The starting design is a 113-residue nanobody that sits across strands and neighbouring loops of its target, a cupin domain-containing protein from Actinomycetota. All structures and binding outcomes here are computed, and none comes from an assay.

Target sequence: MERWHLPSIEANGKREPRVLFSRPGCRAVLIDLNAGDELGAHRLHEHAVVEVVSGRLGLGVDGHDVECDAGTLLTFTPGETRSVRALEASRLLLLLAPWPGEGHFRDGEDADPKRMPANAAAPPLAP

Starting design: DVQLVESGGGLVQPGGSLRLSCAASESIAGILFLAWYRQGPGEQRELVAVIARSLTTVYADSVKGRFTISRDNAKNMVYLLMSNLRPEDTAVYYCNRSKDGPWGQGTQVTVSS

Numbering is sequential along each chain, not by an antibody scheme, and residues belong to the binder unless marked as the target's. Leu32 and Phe33 of CDR1 rest against target Gly58, while CDR2 reaches from target Asp65 and Glu67 to target Ala35, Gly36 and Leu87. Framework Tyr37 hydrogen-bonds to target Glu38 and Arg85, and CDR3 follows the target loop from Glu38 to Ala41. Each candidate is compared with the parent, the best design so far.

## Candidate 1: Asp100→Tyr

Asp100 in CDR3 touches target Gly40 and hydrogen-bonds to the backbone of target Ala41. Is Asp100→Tyr enhancing, neutral or detrimental for predicted affinity?

Neutral, so the parent stays. Tyrosine lies against target Glu38, Leu39 and Gly40 and bonds to the backbone of that glycine. The new contacts may simply offset the lost bond.

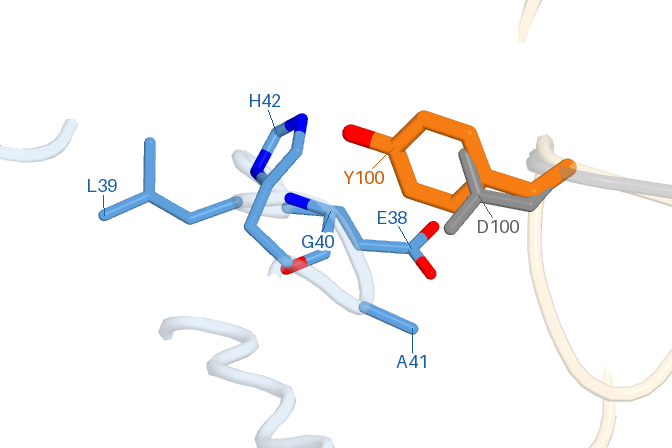
Asp100→Tyr, with the old side chain gray, the new one orange, and target Glu38 through His42 blue. In every panel, a dashed line is a polar contact in that particular model; some don't hold up in repeat predictions, and the text doesn't count them.

## Candidate 2: Ala35→Glu

The binder's Ala35, in CDR1, only grazes target Arg85. What's the likely effect of Ala35→Glu?

A large predicted loss in binding, with no reliable placement on the target. Although glutamate can pair with arginine, there is probably too little room here for the longer side chain.

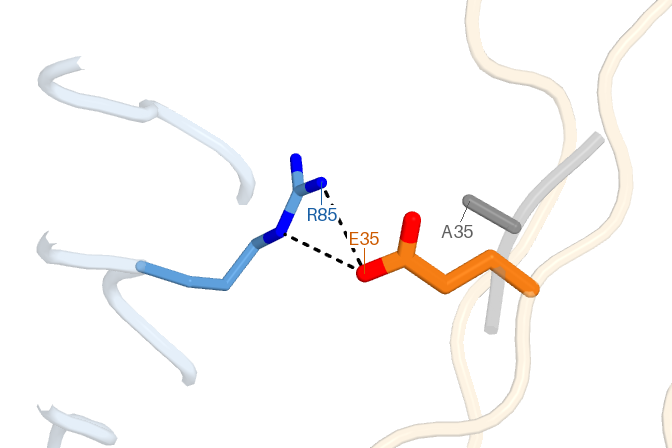
Ala35→Glu beside target Arg85.

## Candidate 3: Val58→Thr

Val58 in CDR2 nestles against target Ala35, Gly36 and Leu87. If we introduce Val58→Thr, should we expect the binder to improve?

No, expect a steep decline. The bound arrangement becomes uncertain. Threonine has nearly valine's shape but trades a methyl for a hydroxyl, which suggests that this patch needs a nonpolar partner.

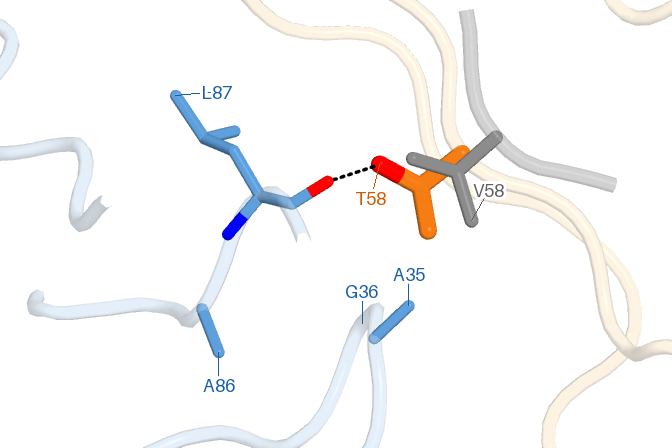
Val58→Thr with target Ala35, Gly36, Ala86 and Leu87.

## Candidate 4: Phe33→Leu

Phe33 in CDR1 lies against target Gly58, Arg85 and Leu87. Does Phe33→Leu raise predicted affinity, lower it or leave it alone?

It lowers it, and no dependable pose emerges. Leucine is still hydrophobic, but probably cannot match the broad, flat surface of the ring.

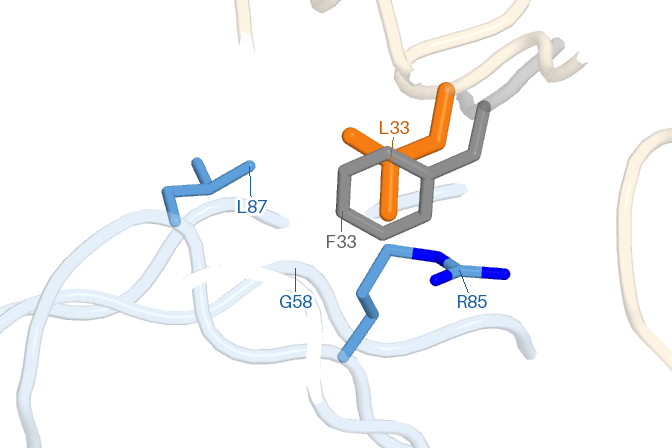
Phe33→Leu with target Gly58, Arg85 and Leu87.

## Candidate 5: Ser54→Pro

Ser54 in CDR2 hydrogen-bonds to target Glu67. What is Ser54→Pro likely to do?

Predicted binding falls sharply, and the binder has no clear seat. Proline has neither a hydroxyl nor a backbone NH, and its ring restricts the backbone, so it may distort the loop.

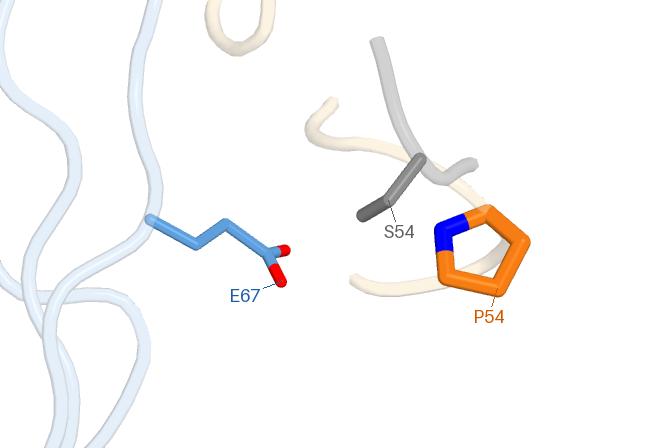
Ser54→Pro beside target Glu67.

## Candidate 6: Ser54→Lys

The parent still has Ser54 bonded to target Glu67. Should we expect an improvement from Ser54→Lys?

Yes, better binding is expected, and this candidate becomes the parent. Lysine gives up the old bond, lies against target Asp65 and hydrogen-bonds to its backbone. A positive charge plausibly suits this acidic strand.

Other contacts shift and may contribute. Leu32 moves from target Gly58 to Leu59, Phe33 trades target Leu87 for Ser83 and Val84, and Tyr37 loses its bond to target Glu38.

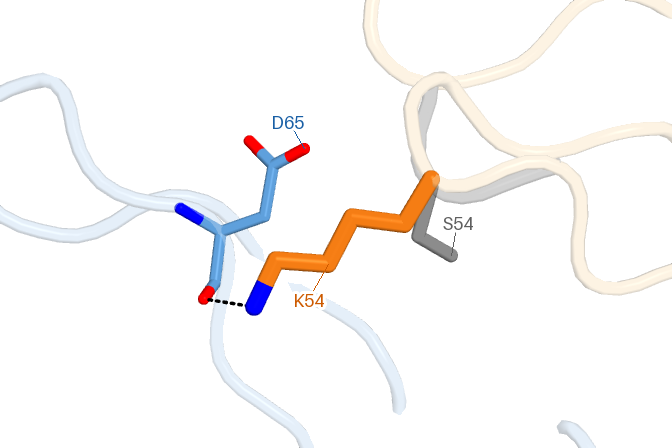
Ser54→Lys beside target Asp65, with the old binder laid onto the new pose.

## Candidate 7: Val58→Leu

In the new parent, Val58 still meets target Ala35, Gly36 and Leu87. How should Val58→Leu be classed for predicted affinity: enhancing, neutral or detrimental?

Strongly detrimental, with no trustworthy pose. Leucine is nonpolar too, but it is longer and branches farther from the backbone, so shape appears to matter as well as polarity.

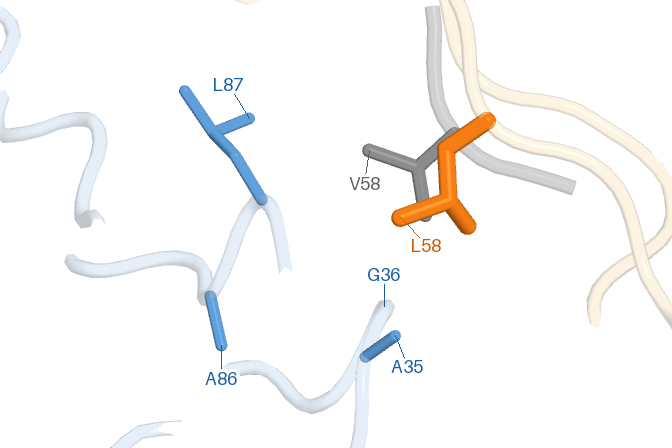
Val58→Leu with target Ala35, Gly36, Ala86 and Leu87.

## Candidate 8: Val58→His

With valine on that same patch of target Ala35, Gly36 and Leu87, what's the likely effect of Val58→His?

A large loss in modelled binding, and the placement is again unresolved. Histidine is both bulkier and more polar than valine, so it may combine the drawbacks of leucine and threonine.

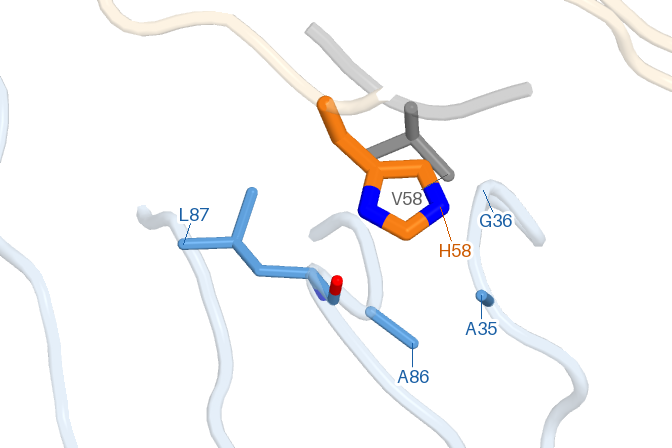
Val58→His with target Ala35, Gly36, Ala86 and Leu87.

## Candidate 9: Lys99→Glu

Lys99 in CDR3 leans on target Glu38 and hydrogen-bonds to it through the binder's backbone. If we introduce Lys99→Glu, should the binder improve?

Yes, improvement is expected, and the replacement is carried forward. Glutamate keeps the backbone bond and forms a salt bridge with target Arg15, while Asp100 gains packing against target Ala41. These gains may outweigh the repulsion between Glu99 and nearby target Glu38.

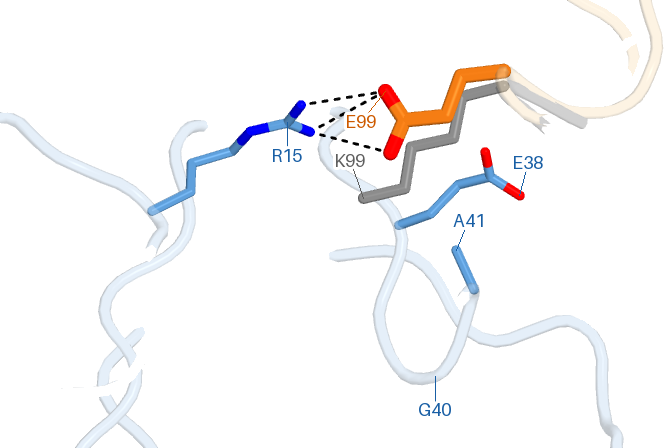
Lys99→Glu with target Arg15, Glu38, Gly40 and Ala41.

## Candidate 10: Phe33→Glu

Phe33 now covers target Gly58, Ser83, Val84 and Arg85. Is the predicted effect of Phe33→Glu on affinity enhancing, neutral or detrimental?

Severely detrimental, leaving no convincing bound structure. Glutamate removes the ring and probably puts a charge where water has poor access, a cost that target Arg85 does not seem to repay.

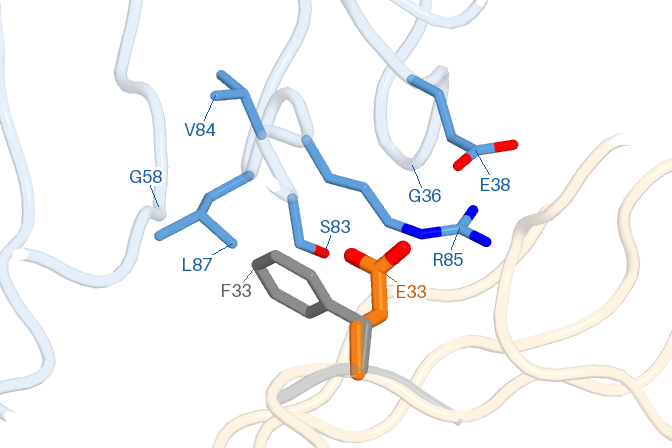
Phe33→Glu laid onto the parent's pose, with target residues including Gly58, Ser83, Val84 and Arg85.

## Candidate 11: Thr56→Gly

Thr56 in CDR2 makes only glancing contact with target Glu67. What is likely to follow from Thr56→Gly?

A predicted gain in binding, making this the new parent. Glycine has no consistent target contact itself, but Lys54 gains a bond from its backbone to target Asp65, and Leu55 settles against target Gly58 and Asp65. Glycine's backbone freedom probably lets these neighbours fit more closely.

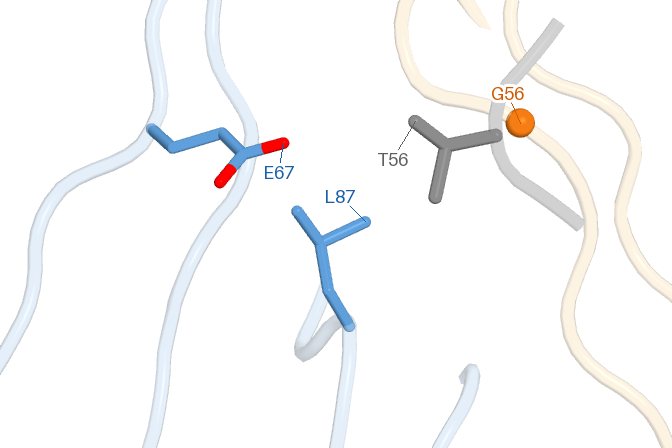
Thr56→Gly with target Glu67 and Leu87.

## Candidate 12: Phe33→Tyr

Phe33 keeps its place on target Gly58, Ser83, Val84 and Arg85. Should we expect Phe33→Tyr to improve the binder?

No, expect a large decline. Tyrosine still touches target Ser83, Val84 and Arg85 and hydrogen-bonds to the backbone of target Gly58, while Leu55 reaches target Leu87. These contacts do not explain the loss, though burying the hydroxyl may cost more than its bond returns.

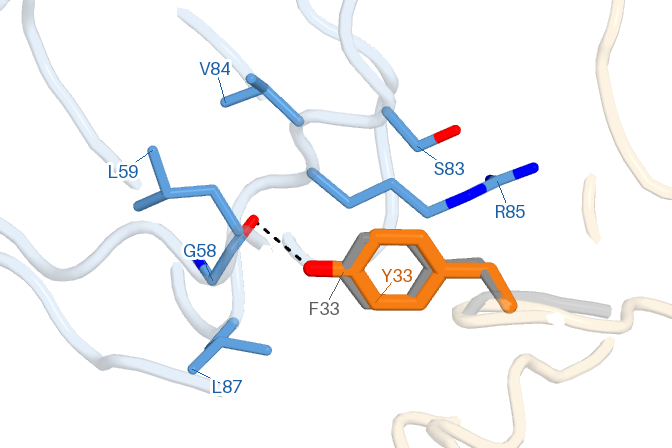
Phe33→Tyr with target Gly58, Leu59, Ser83, Val84, Arg85 and Leu87.

## Candidate 13: Leu32→Glu

Leu32 in CDR1 rests on target Leu59 and Asp65. Does Leu32→Glu enhance modelled affinity, harm it or make no difference?

It harms it greatly, and the binder cannot be placed reliably. The likely causes are lost nonpolar packing and a new negative charge near target Asp65.

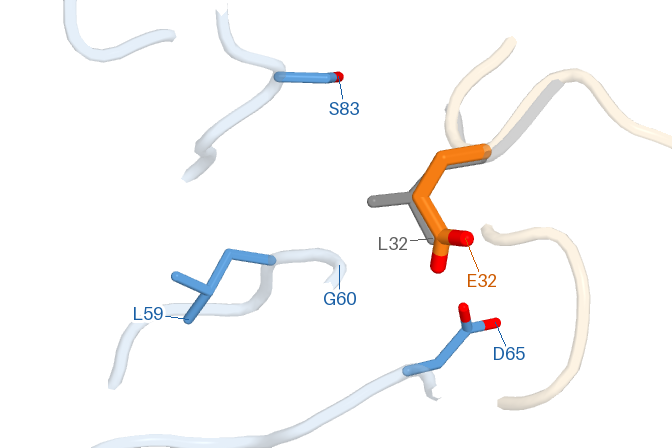
Leu32→Glu laid onto the parent's pose, with target Leu59, Gly60, Asp65 and Ser83.

## Candidate 14: Phe33→Val

The parent's Phe33 spans target Gly58, Ser83, Val84 and Arg85. What's the likely effect of Phe33→Val?

A heavy loss in predicted binding, without a settled pose. Valine is probably too short to span this surface. As with leucine, being hydrophobic does not appear to be enough.

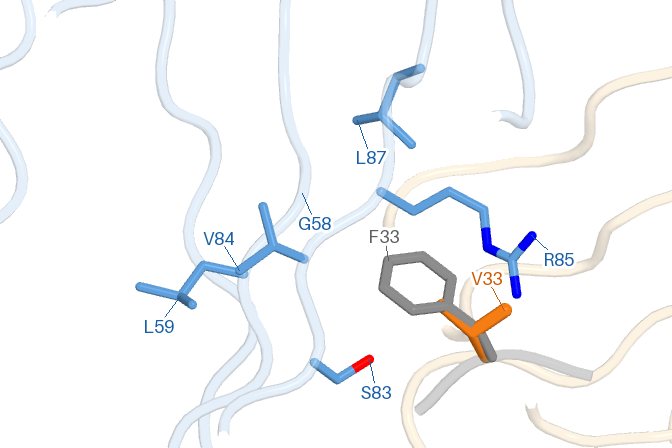
Phe33→Val with target Gly58, Leu59, Ser83, Val84, Arg85 and Leu87.

## Candidate 15: Phe33→Glu with Gly56 present

Phe33 touches target Gly58, Ser83, Val84 and Arg85, just as it does before Gly56 enters the parent. Should we expect Phe33→Glu to help in this background?

No, expect another steep decline and an uncertain pose. The altered CDR2 apparently cannot make up for the missing ring.

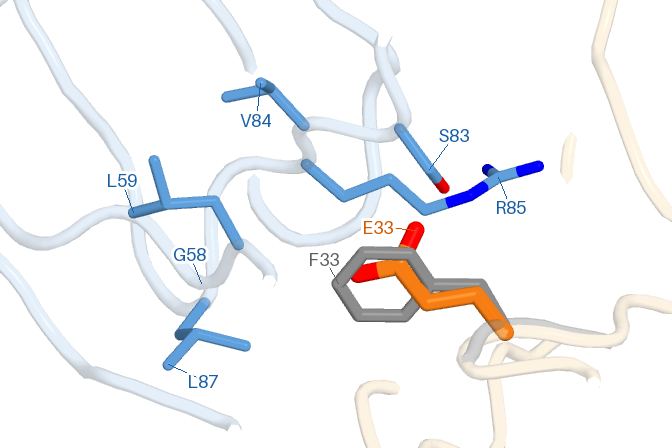
Phe33→Glu laid onto the parent's pose, with target Gly58, Leu59, Ser83, Val84, Arg85 and Leu87.

## Candidate 16: Leu32→Val

Leu32 remains against target Leu59 and Asp65. Is Leu32→Val enhancing, neutral or detrimental for computed affinity?

Neutral, and the parent keeps leucine. Valine touches target Gly60 instead. Set beside the glutamate result, this suggests that the position tolerates some change in size if it stays nonpolar.

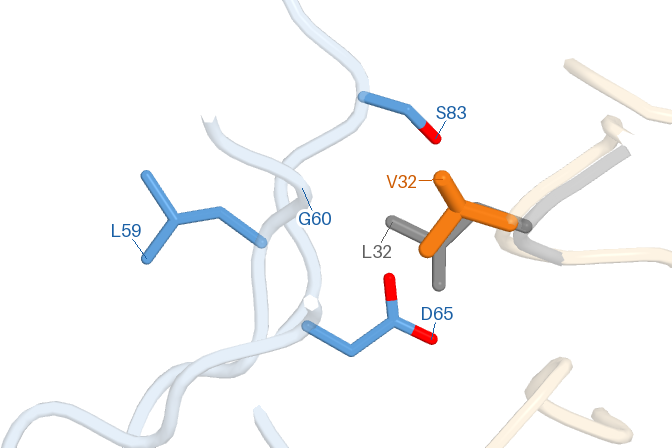
Leu32→Val with target Leu59, Gly60, Asp65 and Ser83.

## Candidate 17: Glu99→Lys

Glu99 forms a salt bridge with target Arg15, bonds through its backbone to target Glu38, and sits near the negative charges of target Asp37 and Glu38. What's the likely effect of Glu99→Lys?

No real change in predicted binding, so glutamate stays. Lysine loses the salt bridge but keeps the backbone bond and leans on target Glu38, while Leu55 picks up target Leu87. Relief from repulsion may balance the lost bridge. Glutamate's earlier advantage does not reappear with Gly56 present, so it may depend on the rest of the design.

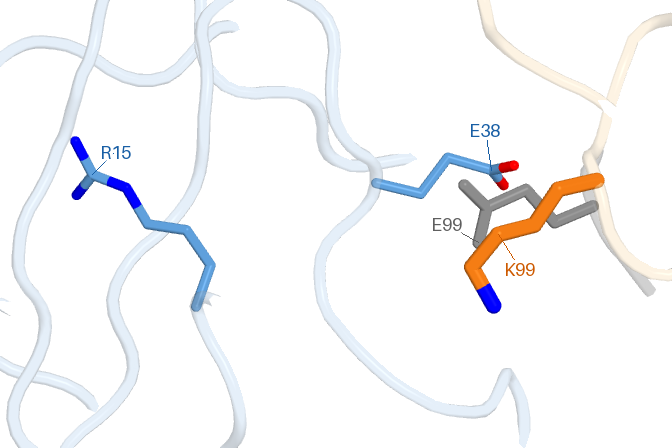
Glu99→Lys with target Arg15 and Glu38.

## The resulting design

The best design carries Ser54→Lys + Thr56→Gly + Lys99→Glu. It is predicted to bind far better than the start, and its interface is modelled with confidence.

Final sequence: DVQLVESGGGLVQPGGSLRLSCAASESIAGILFLAWYRQGPGEQRELVAVIARKLGTVYADSVKGRFTISRDNAKNMVYLLMSNLRPEDTAVYYCNRSEDGPWGQGTQVTVSS

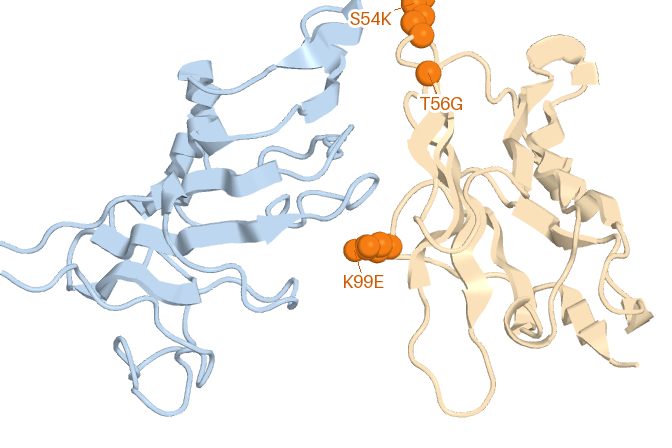
The final complex, with the target pale blue, the binder pale orange and the side chains that differ from the start as orange spheres.

## What this target wants

The predictions favor closely fitted nonpolar side chains at two binder positions: phenylalanine at 33, over target Gly58 and Ser83 through Arg85, and valine at 58, against target Ala35, Gly36 and Leu87. Even conservative replacements fare worse at both. Position 32 accepts leucine or valine. Tyr37, Leu47 and Val50 add contacts around target Gly36 and Arg85, but remain untested.

Along the target's acidic strand from Asp65 to Glu67, the favored CDR2 has lysine at 54 and glycine at 56, with Leu55 lying on the strand and Arg53 forming a salt bridge to target Asp65. CDR3 looks more permissive. Glutamate or lysine at 99 keeps the backbone bond to target Glu38, and aspartate or tyrosine serves at 100 in the starting design.

The predictions argue against glutamate at 32, 33 or 35, proline at 54, a smaller side chain or an added hydroxyl at 33, and extra bulk or polarity at 58.